# Mutations in a nanobody designed against a pentapeptide repeat protein

The target was a pentapeptide repeat protein from Oscillatoriales, possibly a single domain of it.

Target sequence: MKANGSKKSFFINLKGADLTNANLAGINLGKADLEHAIFEGANLQDADFSQVRNLRVSQIKQAVNWQSARYHQSLQQELGIANY

Starting nanobody (numbered sequentially along the chain): QVQLVESGGGLVQAGGSLRLSCAASGATFRPIHMTWFRQAPGKEREFVAAVIWSNGSTTYLPSVKGRFTISRDNAKNTVYLQMSSLKPEDTAVYYCGGLAIDLSTGNLNFDYWGQGTQVTVSS

Predicted complex (target, then binder):
């Protein structure tokens, strides 16, 4: 994963963004707004979503390897996973 | 590699209009969140406008809101910046960039940049 040369991406608006089949392994999207973003088939291996906003269980479960990603504690409880 | 090519710049009188275009070369690029930046001589690169590709939602630098419109054409894989009511302080090289999926690898890449297109607004 390449680091973004600008920290501006940590607050990026990704509402409704189509991330279908994207390889997001190890990615950190900071405080990005992911409301209604589409994760079907996306690879979430070791991604860090602990600070993102408006992410829901239904979005996450459409992805692969989602169990290994980090989430905010309330979302972990909904997903039934330990925080890694 | 994905290459972004900006066009449409030029010299225009204050109060005038220009339409910038940014096209991706190759068929292996799926834009996610596309952005216009600008850089004037001696200044840092400045965010201008962005669009979320899937739904067309937009964000603007406050000083250009109401004067500039970002848009996209899914069929041509092209993002546009319609600039109106141009002011001398809008003079800069305008760059297109943003987040896209490289379809050959599946990777989301944050670092796609164009070469830029010069916009000069005379008073």
């Amino acid at each position: 994963m390449k680091a973004n040369g600008s920290k501006k991406s940590f607050f990026i608006n990704l509402k409704g963004a189509d991330l279908t089949n994207a390889n997001l392994a190890g990615i950190n999207l900071g405080k990005a707004d992911l409301e209604h973003a589409i994760f079907e088939g996306a690879n979430l291996q070791d991604a860090d979503f602990s600070q993102v906003r408006n992410l829901r269980v239904s979005q996450i479960k459409q992805a692969v390897n989602w169990q290994s990603a980090r989430y905010h504690q309330s979302l972990q409880q909904e997903l039934g996973i330990a925080n890694y | 590699q994905v290459q972004l090519v900006e066009s449409g710049g030029g010299l225009v009188q204050a109060g005038g209009s220009l339409r910038l275009s940014c096209a991706a070369s190759g068929a292996t690029f799926r834009p996610i969140h596309m952005t216009w930046f600008r850089q004037a001589p001696g200044k840092e690169r400045e965010f201008v406008a962005a669009v979320i590709w899937s739904n067309g939602s937009t964000t603007y630098l406050p000083s250009v809101k109401g004067r500039f419109t970002i848009s996209r054409d899914n069929a041509k894989n092209t993002v546009y910046l319609q600039m109106s009511s141009l002011k001398p302080e809008d003079t800069a090289v305008y760059y297109c960039g943003g987040l896209a999926i490289d379809l050959s690898t599946g990777n989301l890449n944050f670092d796609y940049w164009g070469q830029g297109t010069q916009v000069t607004v005379s008073s």

All structures and binding effects were computed with a model, and none was measured.

## G106→R/D111→I

In the binder's CDR3, G106 formed a backbone-to-backbone hydrogen bond with target N23, and D111 grazed target A3. The mutant was a better predicted binder and became the reference. R106 kept the bond to N23 and added one to the backbone of target N21. I111 made no lasting contact, and binder F110 lost touch with target L29. The reach of arginine may have helped, although removing the charge at 111 could also have contributed.

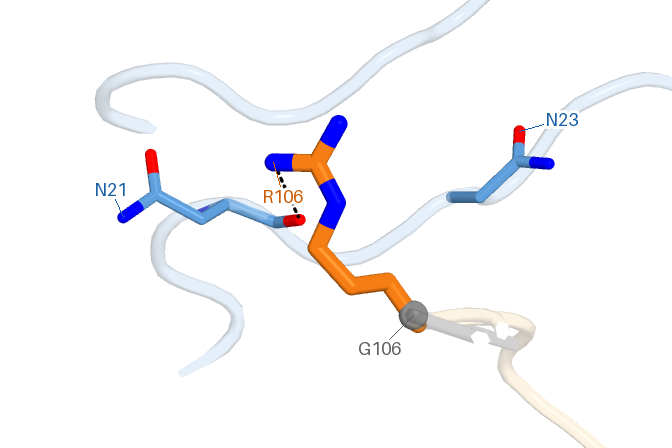
G106→R beside target N21 and N23, with the old side chain in gray, the new one in orange and target residues in blue. Throughout, dashed lines are the polar contacts of just the one model drawn; the text goes by what most predictions agree on, which may be fewer bonds.

## T59→I/F110→L

Binder T59 in CDR2 lightly brushed target N13, while F110 in CDR3 had no stable contact in the reference. Predicted affinity was far lower, and the reference was kept. The model could not place the mutant reliably. The old contacts did not explain this, though the ring at 110 may have supported the CDR3 conformation.

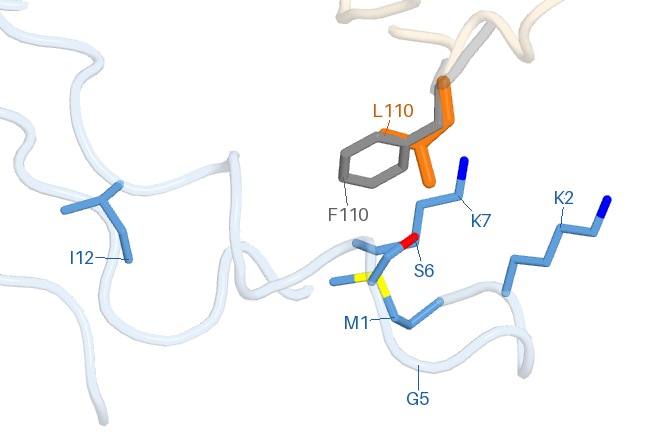
F110→L with target M1, K2, G5, S6, K7 and I12.

## H33→E/T59→A

Binder H33 in CDR1 lay against target I12 and L14, and T59 was marginally in contact with target N13. The pair was predicted to be harmful and was dropped. E33 retained only L14, and A59 had no steady partner. Binder L99 gained target L29, but binder R30 lost its salt bridge to target D18 and its hydrogen bond to the target T20 backbone. A carboxylate was probably a poor replacement for a ring on this hydrophobic patch.

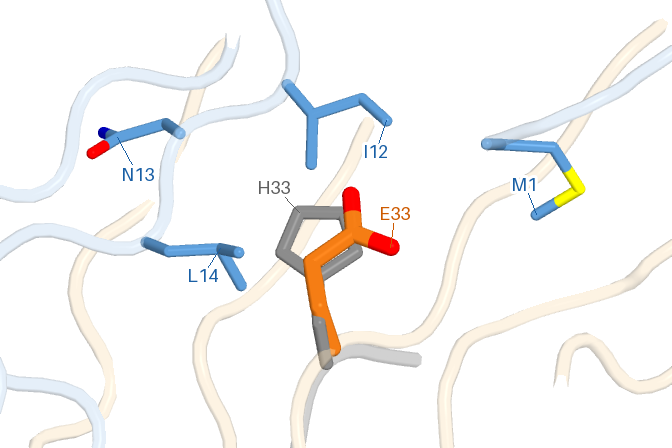
H33→E with target M1, I12, N13 and L14.

## L108→Y/Y112→W

Binder L108 in CDR3 rested on target L19, L24 and I27, and its backbone bonded to that of target N23. Y112 had no consistent contact. The mutant was much less likely to bind, by the model, so the reference stood. No dependable binding mode emerged. Tyrosine may have been too long and polar for the aliphatic cluster around 108, although the tryptophan could have shared the blame.

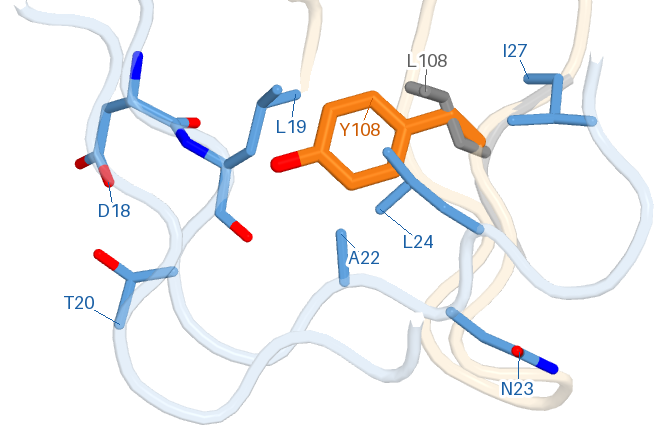
L108→Y, overlaid on the reference pose, with target L19, N23, L24 and I27.

## S54→Y/I101→F

Binder S54 in CDR2 hydrogen-bonded to the backbone of target G16, and I101 in CDR3 sat against target A22. This was a far poorer predicted binder and was discarded. Its position on the target was uncertain. Both mutations put aromatic rings where smaller side chains had approached the target closely, so crowding at either site was plausible.

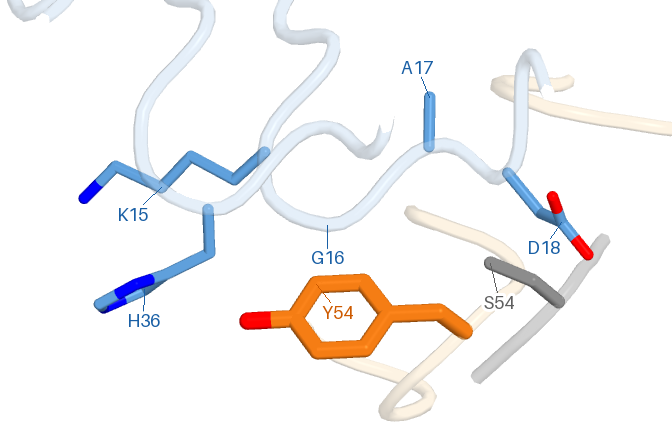
S54→Y with target K15, G16, A17, D18 and H36.

## T59→S/L99→F

Binder T59 skimmed target N13, and L99 in CDR3 contacted target L14. The mutations were predicted to be very harmful, and neither was kept. S59 made no lasting contact, F99 met target I12 and L29 instead of L14, and binder framework residue F37 reached target F10. These new hydrophobic contacts did not account for the decline. The ring may have disturbed the fit near L14, but T59 had also been replaced, as in two earlier mutants that fared poorly.

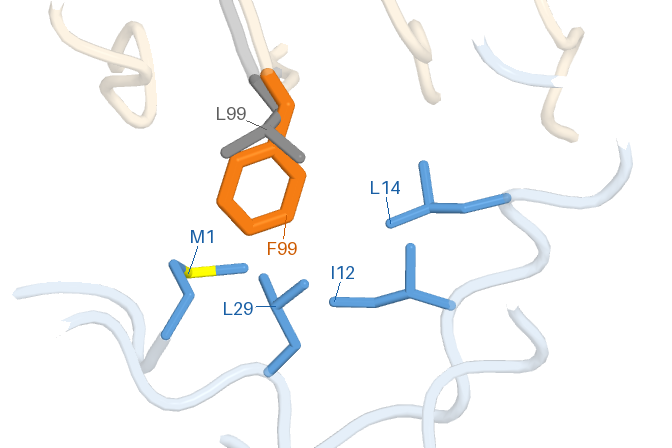
L99→F with target M1, I12, L14 and L29.

## R30→F/R106→Q

Binder R30 in CDR1 formed a salt bridge with target D18 and hydrogen bonds to the backbone of target D18 and T20. R106 bonded to the backbone of target N21 and N23. Predicted affinity fell sharply, leaving the reference unchanged. The model found no convincing arrangement for the complex. A phenyl ring cannot donate hydrogen bonds and probably suited the acidic D18 poorly, though the effect of losing R106 could not be separated.

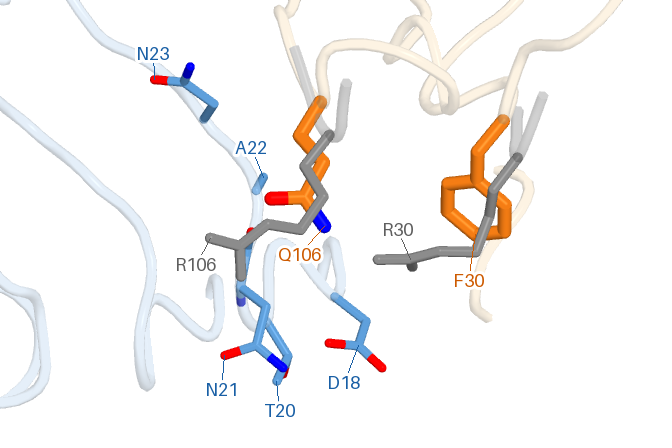
R30→F and R106→Q with target D18, T20, N21, A22 and N23.

## I52→T/S104→R

Binder I52 in CDR2 lay along target N13, L14, K15 and A17, whereas S104 in CDR3 had no steady partner. The mutant was more likely to bind, by the model, and replaced the reference. T52 hydrogen-bonded to the backbone of target N13, binder S57 gained a bond to the same residue, and R104 stayed out of contact. A small hydroxyl side chain appeared to suit this exposed backbone, although an indirect effect of R104 remained possible. Binder R30 lost its salt bridge to target D18 and its bond to target T20, so neither seemed essential.

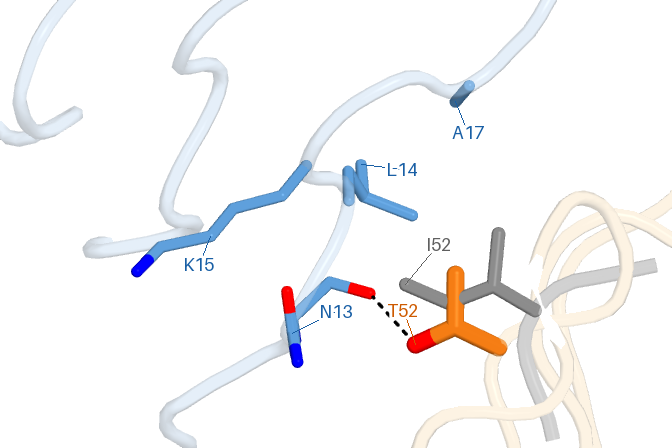
I52→T with target N13, L14, K15 and A17.

## P31→Y/S54→R/I101→L/N107→D

Binder P31 in CDR1 had no stable contact. S54 bonded to the backbone of target G16, I101 touched target A22, and N107 in CDR3 hydrogen-bonded to target N23. The combination gave a much poorer predicted binder and was not retained. The nanobody shifted on the target, and binder H33 gained a bond to the target N13 backbone. R54 lay against target G16 and D18 and formed a salt bridge with D18. L101 and D107 kept their predecessors' partners, and Y31 found none. The salt bridge evidently did not make up for the other changes, and arginine's bulk may have contributed to the shift.

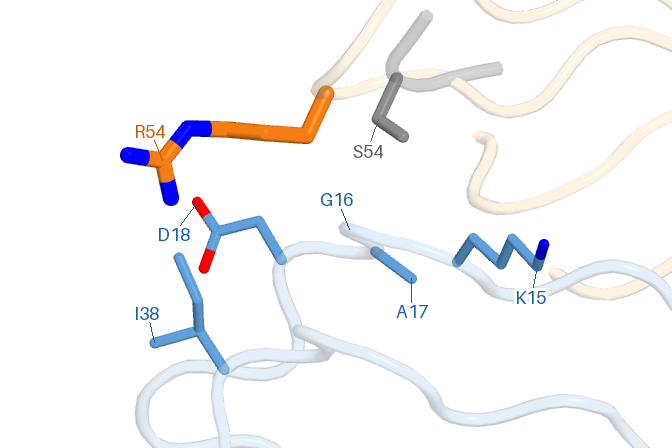
S54→R with target K15, G16, A17, D18 and I38.

## H33→L/S54→Q/I101→H/L108→S

All four binder residues were at the interface: H33 against target I12, N13 and L14, S54 bonded to target G16, I101 against target A22, and L108 on target L19, L24 and I27. Predicted affinity was far lower, and the reference was retained. The mutant could not be positioned with confidence. Serine at 108 would leave the hydrophobic cluster largely uncovered, a likely cost, but any of the four mutations could have contributed.

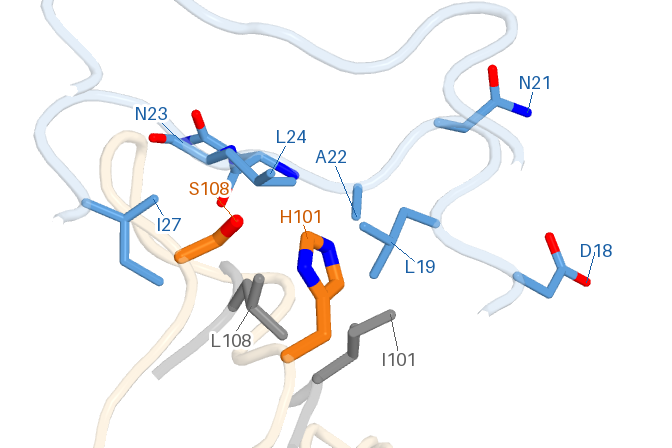
L108→S and I101→H, overlaid on the reference pose, with target L19, A22, N23, L24 and I27.

## R30→K/T35→S/T52→S/G98→S

Binder R30 and T52 bonded to the backbone of target D18 and N13, respectively. T35 in CDR1 had no lasting contact, and G98 in CDR3 grazed target M1. The set was predicted to be harmless but offered no gain, so the reference stayed. S52 preserved the N13 bond, K30 only brushed D18, and S35 and S98 had no steady partners. Elsewhere, binder S54, R106 and F110 gained contacts with target K15, N21 and L29, respectively, while binder H33 lost target L14. The result suggested that the hydroxyl mattered more than the methyl group at 52.

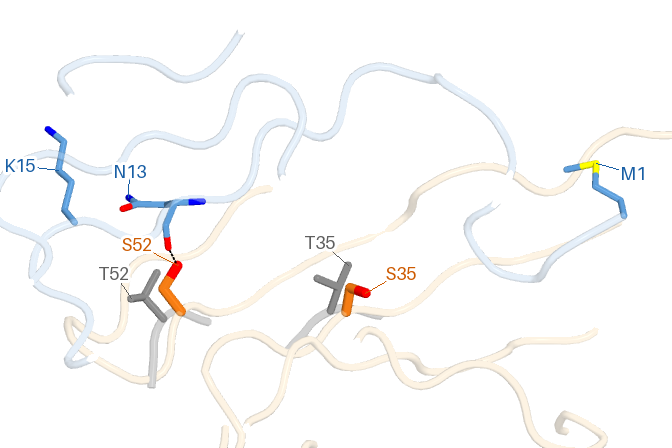
T52→S and T35→S with target M1, N13 and K15.

## G97→H/R106→S

Binder G97, at the base of CDR3, made slight contact with target M1. R106 now held only its backbone bond to target N23. The mutant was less likely to bind, by the model, and was set aside. S106 kept that bond, and H97 made no stable contact. The contacts explained little, though histidine may have crowded the loop base, or arginine may have offered transient interactions.

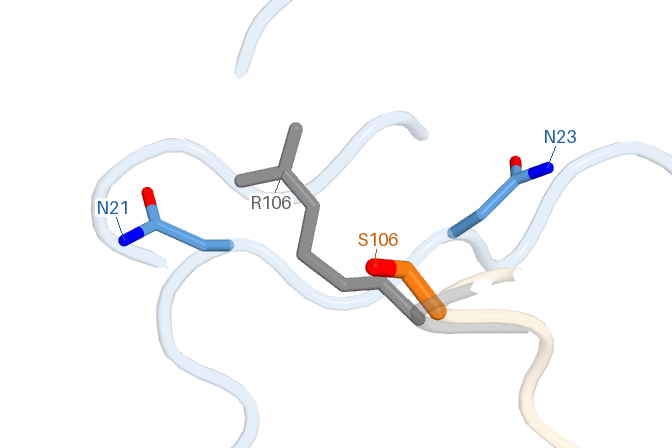
R106→S with target N21 and N23.

## H33→W/G98→A/F110→Y/Y112→F

Binder H33 contacted target I12, N13 and L14, and F110 by now lay against target M1, I12 and I27. G98 brushed target M1, and Y112 had no steady partner. Together the mutations were predicted to be helpful, and the mutant became the reference. W33 covered target F10 and I12. Y110 kept I12 and I27 and added a hydrogen bond to the backbone of target N28, while binder S54 bonded to the backbone of target K15. A98 and F112 made no lasting contact. The broad indole on a hydrophobic patch and the added tyrosine hydroxyl were the likeliest contributors, but neither was tested alone.

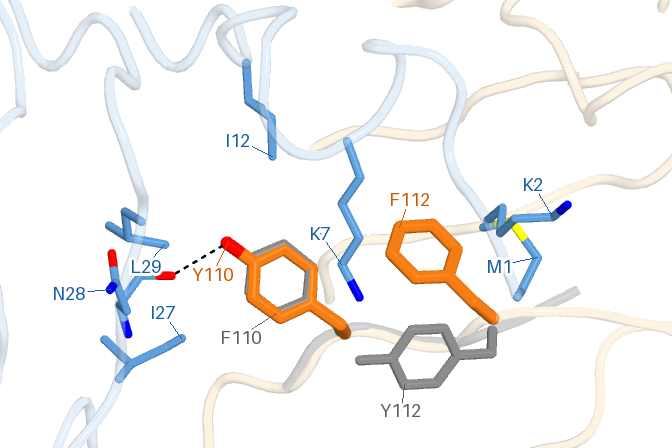
F110→Y and Y112→F with target M1, I12, I27, N28 and L29.

## R106→G/N107→D/N109→V/F112→Y

In CDR3, binder R106 and N107 hydrogen-bonded to target N23, while N109 and F112 had no stable contacts. Predicted affinity was lower, and the reference was kept. G106 and D107 maintained the bonds to N23, and V109 and Y112 stayed out of contact. With the contacts unchanged, the cause was unclear. Greater loop flexibility or a more negative charge were possibilities.

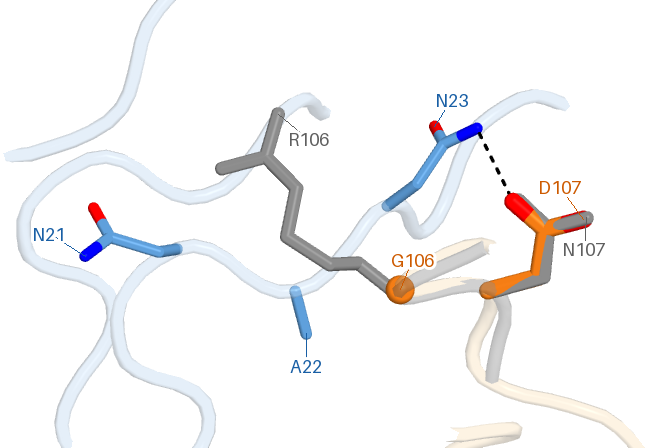
R106→G and N107→D with target N21, A22 and N23.

## P31→I/D102→P/R106→G/F112→Y

Of these binder residues, only R106 engaged the target steadily, through its backbone bond to target N23. The mutant was a far poorer predicted binder and was dropped. No reliable complex was obtained. R106→G and F112→Y had been part of the preceding, milder decline, so removing a proline from CDR1 or adding one to CDR3 may have distorted a loop.

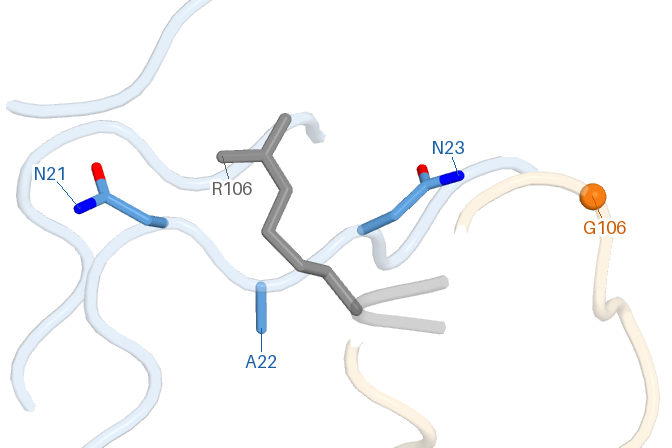
R106→G, overlaid on the reference pose, with target N21, A22 and N23.

## S54→Y/S57→N

In CDR2, binder S54 bonded to the backbone of target K15, and S57 lightly touched target N13. The pair was predicted to be strongly harmful and was not adopted. Y54 rested against target G16 without the hydrogen bond, while N57 remained marginally in contact with N13. Every mutant with a larger residue at 54 had fared much worse, which suggested a need for a small hydrogen-bonding side chain, although each carried other mutations.

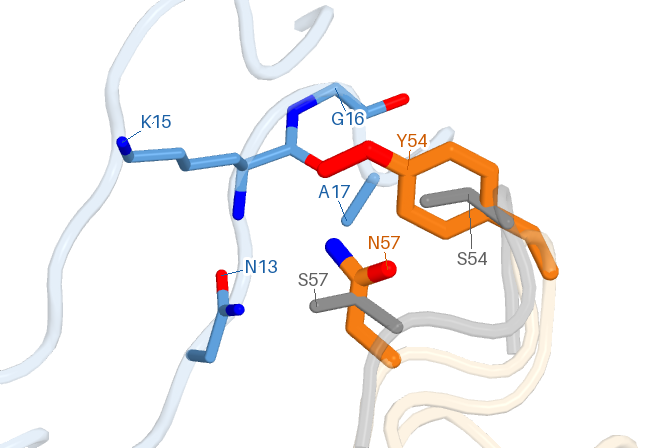
S54→Y and S57→N with target N13, K15, G16 and A17.

## Final design and target preferences

The best design carried H33→W/I52→T/G98→A/S104→R/G106→R/F110→Y/D111→I/Y112→F. It was a far better predicted binder than the starting nanobody, and its interface was modelled with confidence.

Final sequence: QVQLVESGGGLVQAGGSLRLSCAASGATFRPIWMTWFRQAPGKEREFVAAVTWSNGSTTYLPSVKGRFTISRDNAKNTVYLQMSSLKPEDTAVYYCGALAIDLRTRNLNYIFWGQGTQVTVSS

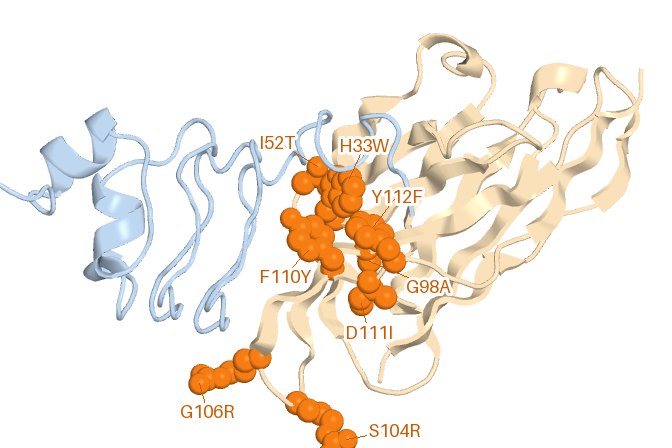
The final complex, with the target in pale blue, the binder in pale orange and side chains that differ from the start as orange spheres.

The predictions favored close hydrophobic cover of the target's loops. Aliphatic binder residues supplied much of it: L108 on target L19, L24 and I27, L99 on target L14 and L29, I101 on target A22, and I32 on target L19. Large aromatics suited two other binder positions, with W33 on target F10 and I12, and Y110 on target I12 and I27 with a bond to N28. Binder framework residues F47 and W113 added contacts with target F10 and M1, respectively.

Polar contacts were directed mostly at the target's backbone. The model favored threonine or serine at binder position 52 for target N13, serine at 54 for target K15, and arginine or lysine at 30 near target D18, where a salt bridge appeared dispensable. The binder backbone at 106 and 108 paired with target N23, supported by binder N107, and arginine fared best at 106.

Because mutations were always combined, the changes to avoid were inferred from the mutants that contained them. The predictions disfavored larger side chains at binder position 54, aromatics at 99, 101 or 108, serine at 108, glutamate at 33, loss of the ring at 110, and proline changes in the binding loops.